Biochemist: How does an antibody grip a surface where arginines, lysines and histidines are mixed with aromatic rings? That is the problem at this site on a bacterial HEPN domain-containing protein.

The target sequence is: MKHATDAALDQLDALLILLRQIEGLREKKRGTFYRRSSAFLHFHEDPKGLFADLRYPDDWHRFPVNTEAEQNALVTAARDLLQSLQATQSTRRTA

The starting Fv, numbered sequentially along each chain, is: VH: QITLKESGPTLVKPTQTLTLTCTVSGFSLTSYDVHWIRQPPGKALEWLGVIMHDGSTHYNAAFMSRLTITKDNSKNQVVLTMNNMDPVDTATYYCARIDFVTSGFAYWGQGTLVTVSS VL: DIQMTQSPSSLSASVGDRVTITCKASQDINNDVAWYQQKPGKAPKLLIYDASRRYTGVPDRFSGSGYGTDFTFTISSLQPEDIATYFCQQSYDPPITFGQGTKLEIK

The predicted pose of the binder on its target:
């Protein structure tokens, strides 16, 4: 598993377009999306296919992104996670 | 307990290479990014760059020509290397981690003052 | 890069006073602002995140407000232990940038 090359990212152009439309994310490097000042979503390539890593509060979670359905699932997961993080920050209590 | 601690030389001569090590505890370098931030005496904090969980890096353009950040996940160490040091690089150097929920720098090392002089 | 312009650069106030410090961002950064307290020889301490939320353990006298480009940090009733330098920071887009700081002294 390695960080996605430009050639791998070329195969994901449609997905990158969708991700660039998500409010709250900024693409500072091609294929690397930041939430605020931290990396939030980026891509890896492997002999078994293309993958996205998405940053959840506990750890990075890996999603396949080889089909349109898989890419749409990633976009949905990213939007849901951002919404969840917004809600958590709005109701955060000190431990 | 989340901790970060900077270590390395406190005095370097102009043109020399600075190498600083940040040793972390209480979290995994495979799960969290580590940032380097410096503060010249009496001046604003300057963000230098970040090494991410997967080892990829992002550097402040002002420093990227002479800055390298690397890490060893098994040793819990993040290493800053800055070439061609100049007296204007005299500063306190910090490693820091963002609190994921707040996206604020909640965890800082104590800092190490690096003086660059003849 | 996003510039954070902080004012004033220094101020002096009496115990019990209300103290206000401002930061202006060079572009709209929503509410992605944090405020830090820094005492001499120490690392910054996070006080406020998301422009208006207090971090864990931060006393109620510290508060923040703002959205877009104009942000305000307030100490409602200044205490002697509040002598420090205060910084704003944007977390909207890298590179991360900080205000130049406001040195707060007690009369």
């Amino acid at each position: 598993m390695k960080h996605a090359t430009d050639a791998a990212l070329d195969q994901l152009d449609a997905l990158l377009i969708l991700l660039r439309q998500i409010e709250g994310l900024r693409e500072k490097k091609r294929g690397t999306f930041y939430r605020r000042s931290s990396a939030f979503l980026h891509f890896h390539e492997d002999p078994k296919g293309l993958f996205a890593d998405l940053r959840y509060p506990d750890d990075w979670h890996r999603f396949p992104v080889n089909t349109e359905a898989e890419q749409n699932a990633l976009v949905t997961a990213a939007r849901d996670l951002l919404q969840s993080l917004q809600a958590t920050q709005s109701t955060r209590r000190t431990a | 307990q989340i901790t970060l601690k900077e270590s390395g030389p406190t005095l370097v001569k102009p043109t020399q290479t600075l190498t600083l090590t940040c040793t972390v505890s209480g979290f995994s370098l495979t799960s969290y990014d580590v940032h380097w931030i410096r503060q010249p005496p009496g001046k604003a904090l300057e963000w230098l760059g970040v090494i991410m969980h997967d080892g990829s890096t992002h550097y402040n353009a002002a420093f990227m020509s002479r800055l390298t950040i690397t890490k060893d996940n098994s040793k819990n160490q993040v290493v800053l290397t800055m070439n061609n040091m100049d007296p204007v690089d005299t500063a306190t150097y910090y490693c820091a981690r963002i609190d994921f929920v707040t996206s604020g720098f909640a965890y800082w090392g104590q800092g190490t003052l690096v003086t660059v002089s003849s | 890069d996003i510039q954070m312009t902080q004012s004033p650069s220094s101020l002096s106030a009496s115990v019990g006073d209300r103290v206000t410090i401002t930061c202006k961002a060079s572009q709209d950064i929503n509410n992605d602002v944090a405020w830090y307290q820094q005492k001499p020889g120490k690392a910054p301490k996070l006080l406020i995140y998301d422009a208006s939320r207090r971090y864990t353990g931060v006393p109620d006298r510290f508060s923040g407000s703002g959205y877009g480009t104009d942000f305000t940090f307030t100490i409602s009733s200044l205490q002697p232990e509040d002598i420090a330098t205060y910084f704003c920071q944007q977390s909207y887009d890298p590179p991360i940038t900080f205000g130049q700081g406001t040195k707060l002294e007690i009369k």

Structural biologist: Its heavy-chain loops reach around the target's H42 and R55, while light-chain aspartates face target K28 and R36. All structures and effects on binding here are computed, not measured.

Biochemist: Is predicted binding worse or better with heavy-chain S31G and D99Y?

Structural biologist: Worse. S31 starts with hydrogen bonds to target D59 and, through its backbone, R55, while D99 has no stable target contact. The mutant cannot be placed reliably, so its contacts offer no explanation.

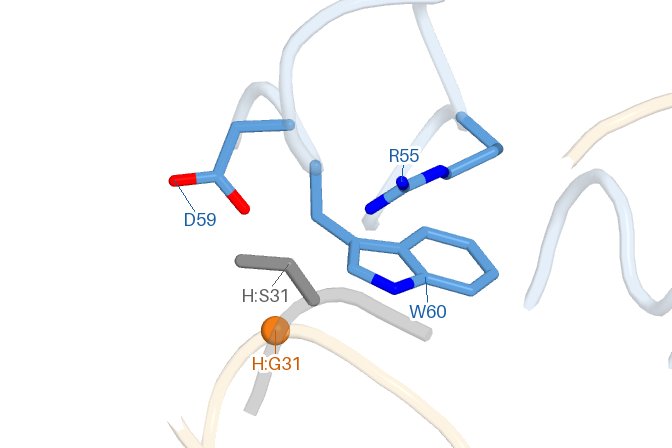
Heavy-chain S31G, old side chain in gray and new in orange, with target R55, D59 and W60 in blue. In every panel, a dashed line is a polar contact in that particular model; only those that persist from model to model count as bonds in the text.

Biochemist: With heavy-chain H58D, would you expect a stronger or weaker binder?

Structural biologist: Stronger, so we keep it. Histidine rests against target K28, whereas aspartate hydrogen-bonds to target Y34. That bond may help, as may a negative charge near lysines.

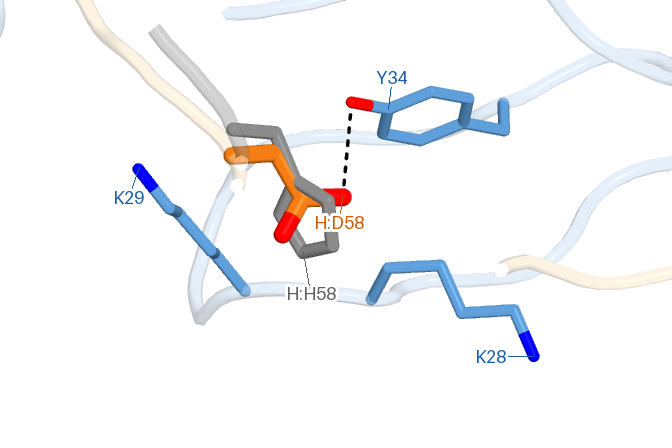
Heavy-chain H58D with target K28, K29 and Y34.

Biochemist: Would a mutant with heavy-chain Y32R and M52Q bind less well than the best design so far?

Structural biologist: Yes, less well, by prediction. Like the tyrosine, R32 lies against target R55, but it brings like charges together, despite bonding to the target's D58 backbone. Q52 only grazes target Y34 and A39, where methionine packs, and heavy-chain S31 loses its backbone bond. Either swap could be responsible.

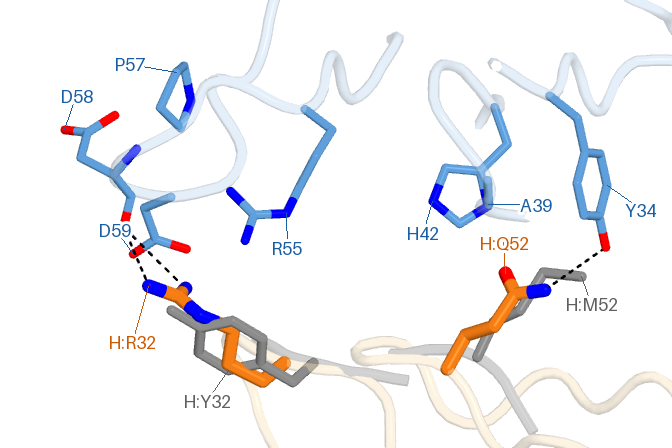
Heavy-chain Y32R and M52Q with target Y34, A39, R55 and D58.

Biochemist: Does modelled binding get worse or better with heavy-chain H53T and I98V?

Structural biologist: Worse. H53 hydrogen-bonds to target H42 and nestles against both it and W60, which the shorter threonine scarcely reaches. Position 98 skims target S38 either way, and light-chain D93 loses its salt bridge to target K28. I suspect the missing ring, though the swaps are not separated.

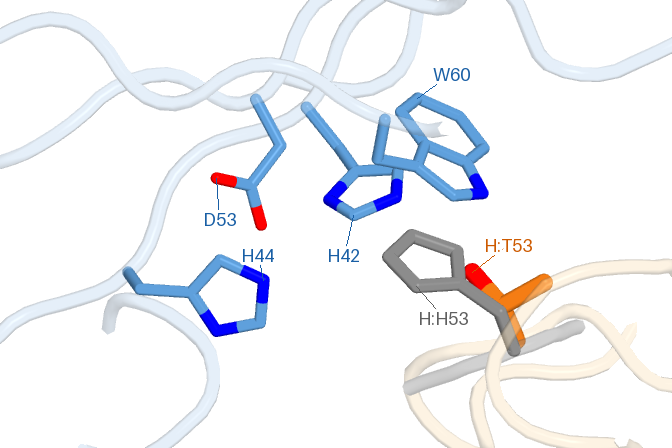
Heavy-chain H53T with target H42 and W60.

Biochemist: Would heavy-chain F100R with V101Y make a stronger or weaker binder?

Structural biologist: Far weaker, the prediction says. F100 sits among target R55, Y56, P57 and L85, while V101 just brushes target R92. The mutant has no trustworthy placement, but arginine plausibly suits that largely nonpolar patch poorly, and the bulkier tyrosine may contribute.

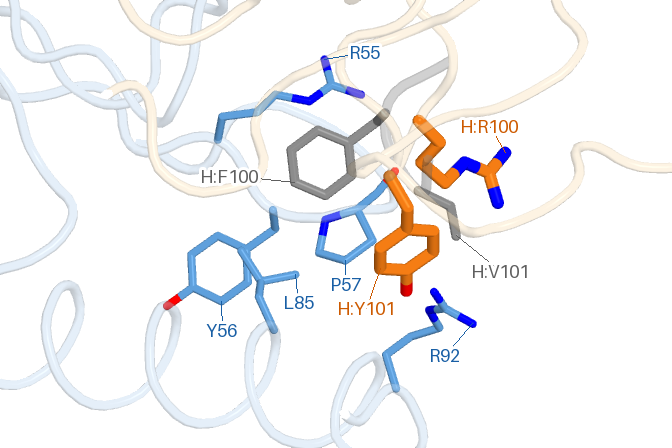
Heavy-chain F100R and V101Y with target R55, Y56, P57, L85 and R92.

Biochemist: Is the heavy-chain S56H mutant expected to bind less well?

Structural biologist: No, about as well. Histidine leans on target H3, which serine hardly meets, and heavy-chain D58 gains a salt bridge to target K29. The added contacts bring no clear benefit, so serine stays.

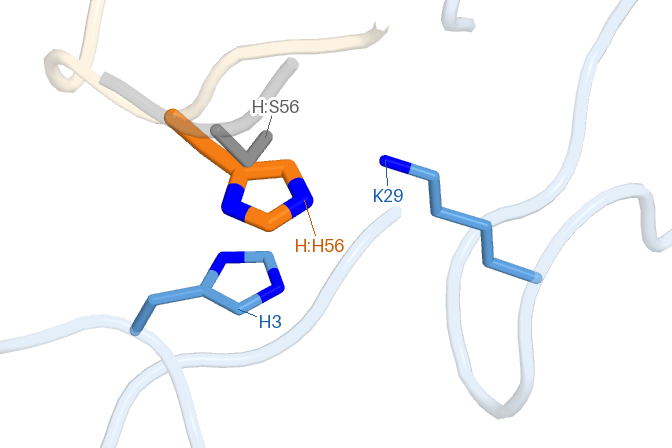
Heavy-chain S56H with target H3 and K29.

Biochemist: Is the prediction worse or better with heavy-chain D54N and S56E?

Structural biologist: Neither; essentially unchanged, so we leave them out. N54 keeps the aspartate's hydrogen bond to target H42 but drops the one to H3, which E56 now supplies. The swaps may offset each other.

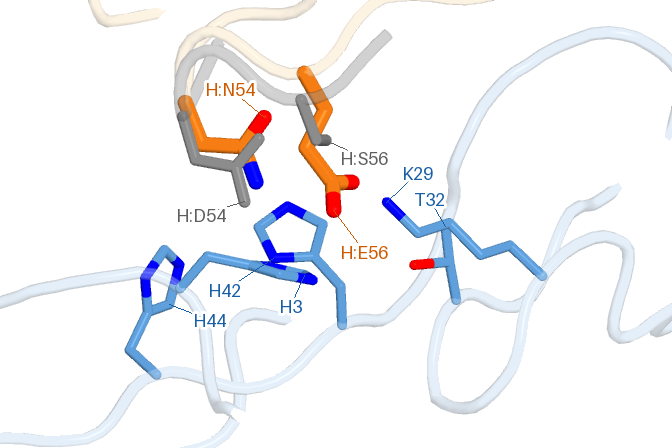
Heavy-chain D54N and S56E with target H3, H42 and H44.

Biochemist: Given heavy-chain M52E and light-chain P94L, would you predict stronger or weaker binding?

Structural biologist: Stronger, and both carry forward. E52 trades methionine's packing for a hydrogen bond to target Y34, whose hydroxyl suits a carboxylate. Proline touches target K28, whereas leucine settles against target S37. Together they apparently outweigh the hydrogen bonds lost at light-chain R53 and Y92, though neither can take sole credit.

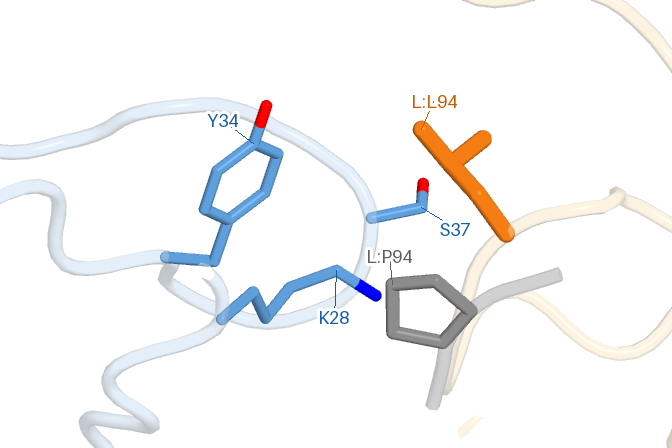
Light-chain P94L with target K28, Y34 and S37.

Biochemist: Would heavy-chain Y32R with light-chain S91N bind less well than that design?

Structural biologist: Yes, less well, as modelled. Position 91 keeps its backbone bond to target S37. Y32 makes only glancing contacts, while R32 bonds to the target's P57 backbone but again approaches R55. Repulsion fits both mutants containing Y32R, although neither isolates it.

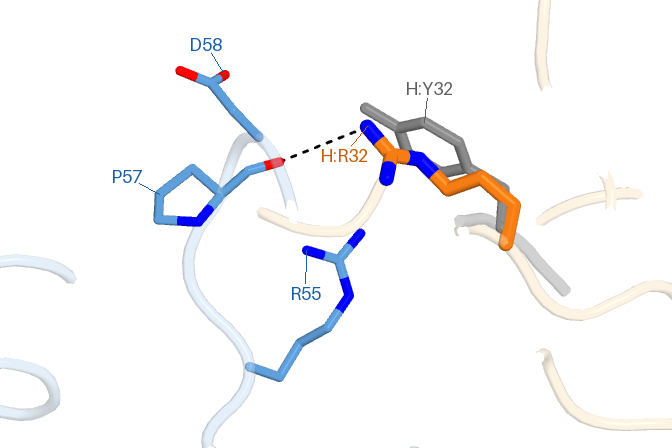
Heavy-chain Y32R with target R55, P57 and D58.

Biochemist: Is computed binding worse or better with heavy-chain D58H and light-chain Y55H?

Structural biologist: Better, making this the best design so far. By now D58 hardly reaches target Y34, and the restored histidine hydrogen-bonds to it. Both favorable swaps at 58 gain that bond, so the preferred residue may depend on its neighbors. Light-chain 55 has no persistent target contact before or after, but could act indirectly.

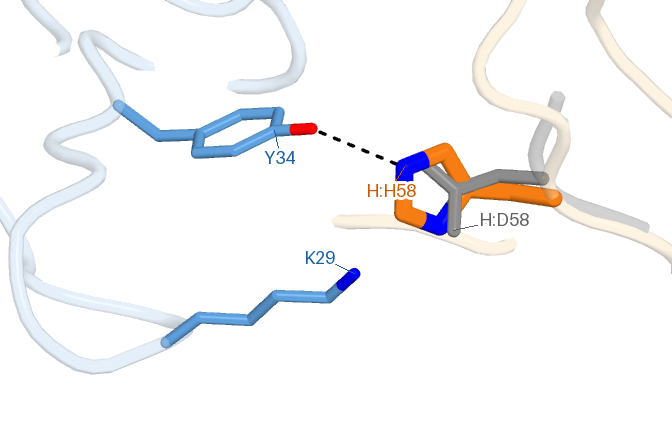
Heavy-chain D58H with target K29 and Y34.

Biochemist: Would you call the heavy-chain I98M mutant stronger or weaker?

Structural biologist: Neither; its predicted binding is comparable. Isoleucine grazes target S37, and methionine grazes S37 and S38, while light-chain I96 loses its packing against that same S37. We keep isoleucine.

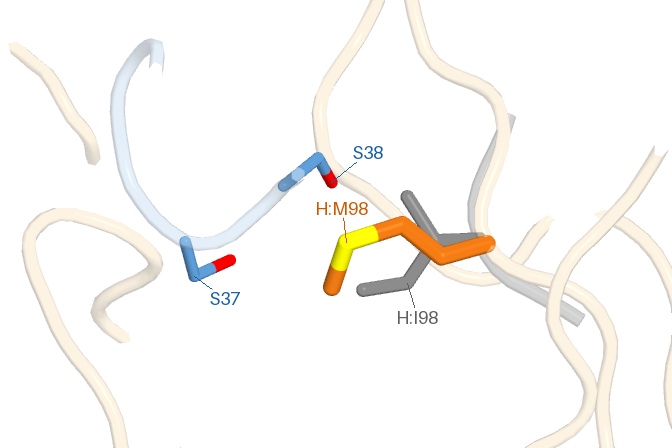
Heavy-chain I98M with target S37 and S38.

Biochemist: Would you expect light-chain D32E with R54L to bind less well?

Structural biologist: Yes, less well. D32 forms a salt bridge with target R36. The longer glutamate still touches R36 but pairs with target R26, which light-chain D93 loses as a partner. Reach may therefore matter as well as charge, though an indirect effect from position 54, which has no steady target contact, remains possible.

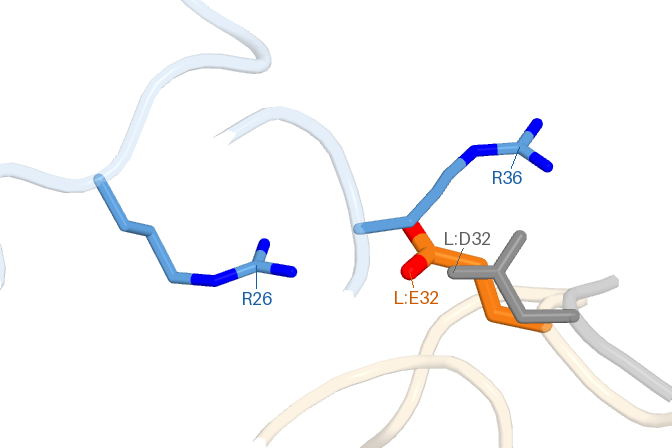
Light-chain D32E with target R26 and R36.

Biochemist: Is binding worse or better with heavy-chain S31R and light-chain D50S?

Structural biologist: Worse, in the prediction. R31 turns serine's hydrogen bond with target D59 into a salt bridge, and heavy-chain V101 and T102 gain backbone bonds. However, S50 offers target R36 only a hydrogen bond in place of a salt bridge. That loss may outweigh the gains, or the large arginine may carry its own cost.

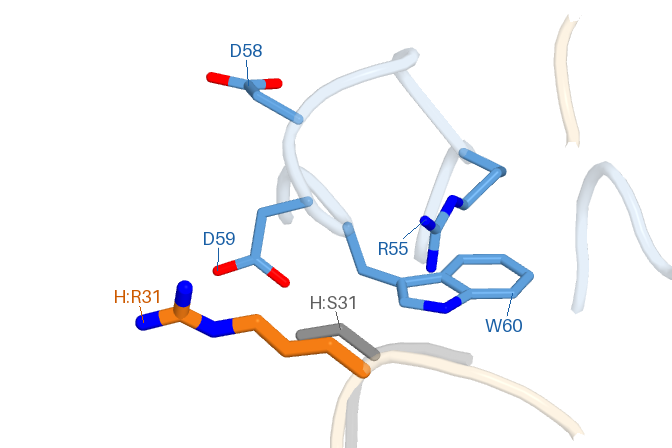
Heavy-chain S31R with target R55 and D59.

Biochemist: Do heavy-chain D54L and light-chain D93W give a stronger or weaker predicted binder?

Structural biologist: Much weaker. Leucine gives up a hydrogen bond to target H3 and lies against H42. Tryptophan covers target R26 and K28, where aspartate forms salt bridges with both. Packing seems a poor substitute for these polar partnerships, though I cannot divide the cost between the swaps.

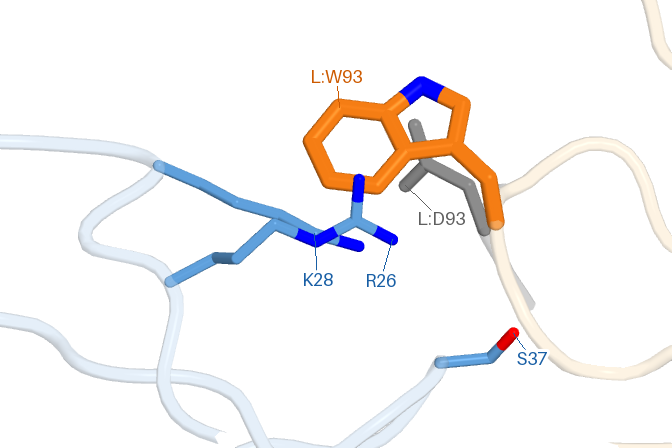
Light-chain D93W with target R26, K28 and S37.

Biochemist: Would light-chain D50T with R53F bind less well than the best design so far?

Structural biologist: Yes, predicted binding falls. F53 removes a positive charge beside target R92 and spreads over Q89, S90, R92 and R93. But T50 bonds to target Q89, leaving R36 without that salt bridge, and heavy-chain S103 also lets go of R36. Losing the aspartate is again a plausible cause.

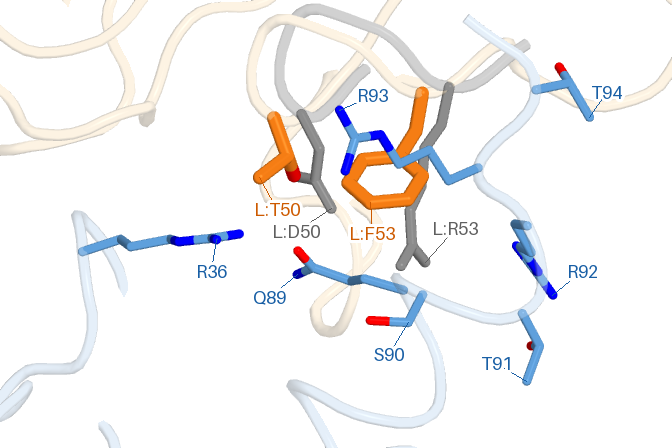
Light-chain D50T and R53F with target R36, Q89, R92 and R93.

Biochemist: Which design comes out best overall?

Structural biologist: The one carrying heavy-chain M52E and light-chain Y55H and P94L, with heavy-chain 58 back at histidine. Its predicted binding is far better than the starting design's, with moderate confidence in the interface.

Its sequence is: VH: QITLKESGPTLVKPTQTLTLTCTVSGFSLTSYDVHWIRQPPGKALEWLGVIEHDGSTHYNAAFMSRLTITKDNSKNQVVLTMNNMDPVDTATYYCARIDFVTSGFAYWGQGTLVTVSS VL: DIQMTQSPSSLSASVGDRVTITCKASQDINNDVAWYQQKPGKAPKLLIYDASRRHTGVPDRFSGSGYGTDFTFTISSLQPEDIATYFCQQSYDLPITFGQGTKLEIK

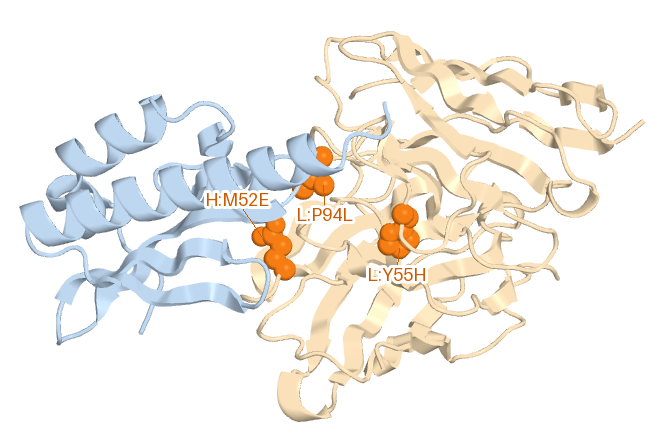
The final complex, target in pale blue and binder in pale orange, with side chains that differ from the start as orange spheres.

Biochemist: So what does this target want from a binder?

Structural biologist: The predictions favor short acidic side chains facing its basic residues: light-chain D32 and D50 at target R36, and light-chain D93 at target R26 and K28. They favor hydrogen-bond partners for target Y34 at heavy-chain 52 and 58, and one for target H3, here heavy-chain D54. Packing comes from heavy-chain F100 against target Y56, P57 and L85, heavy-chain H53 against target H42 and W60, and light-chain L94 against target S37.

They disfavor arginine at heavy-chain 32 or 100, shrinking heavy-chain H53, and trading the light-chain salt bridges for neutral or bulky groups. Since most swaps come in pairs, these preferences at individual positions remain inferences.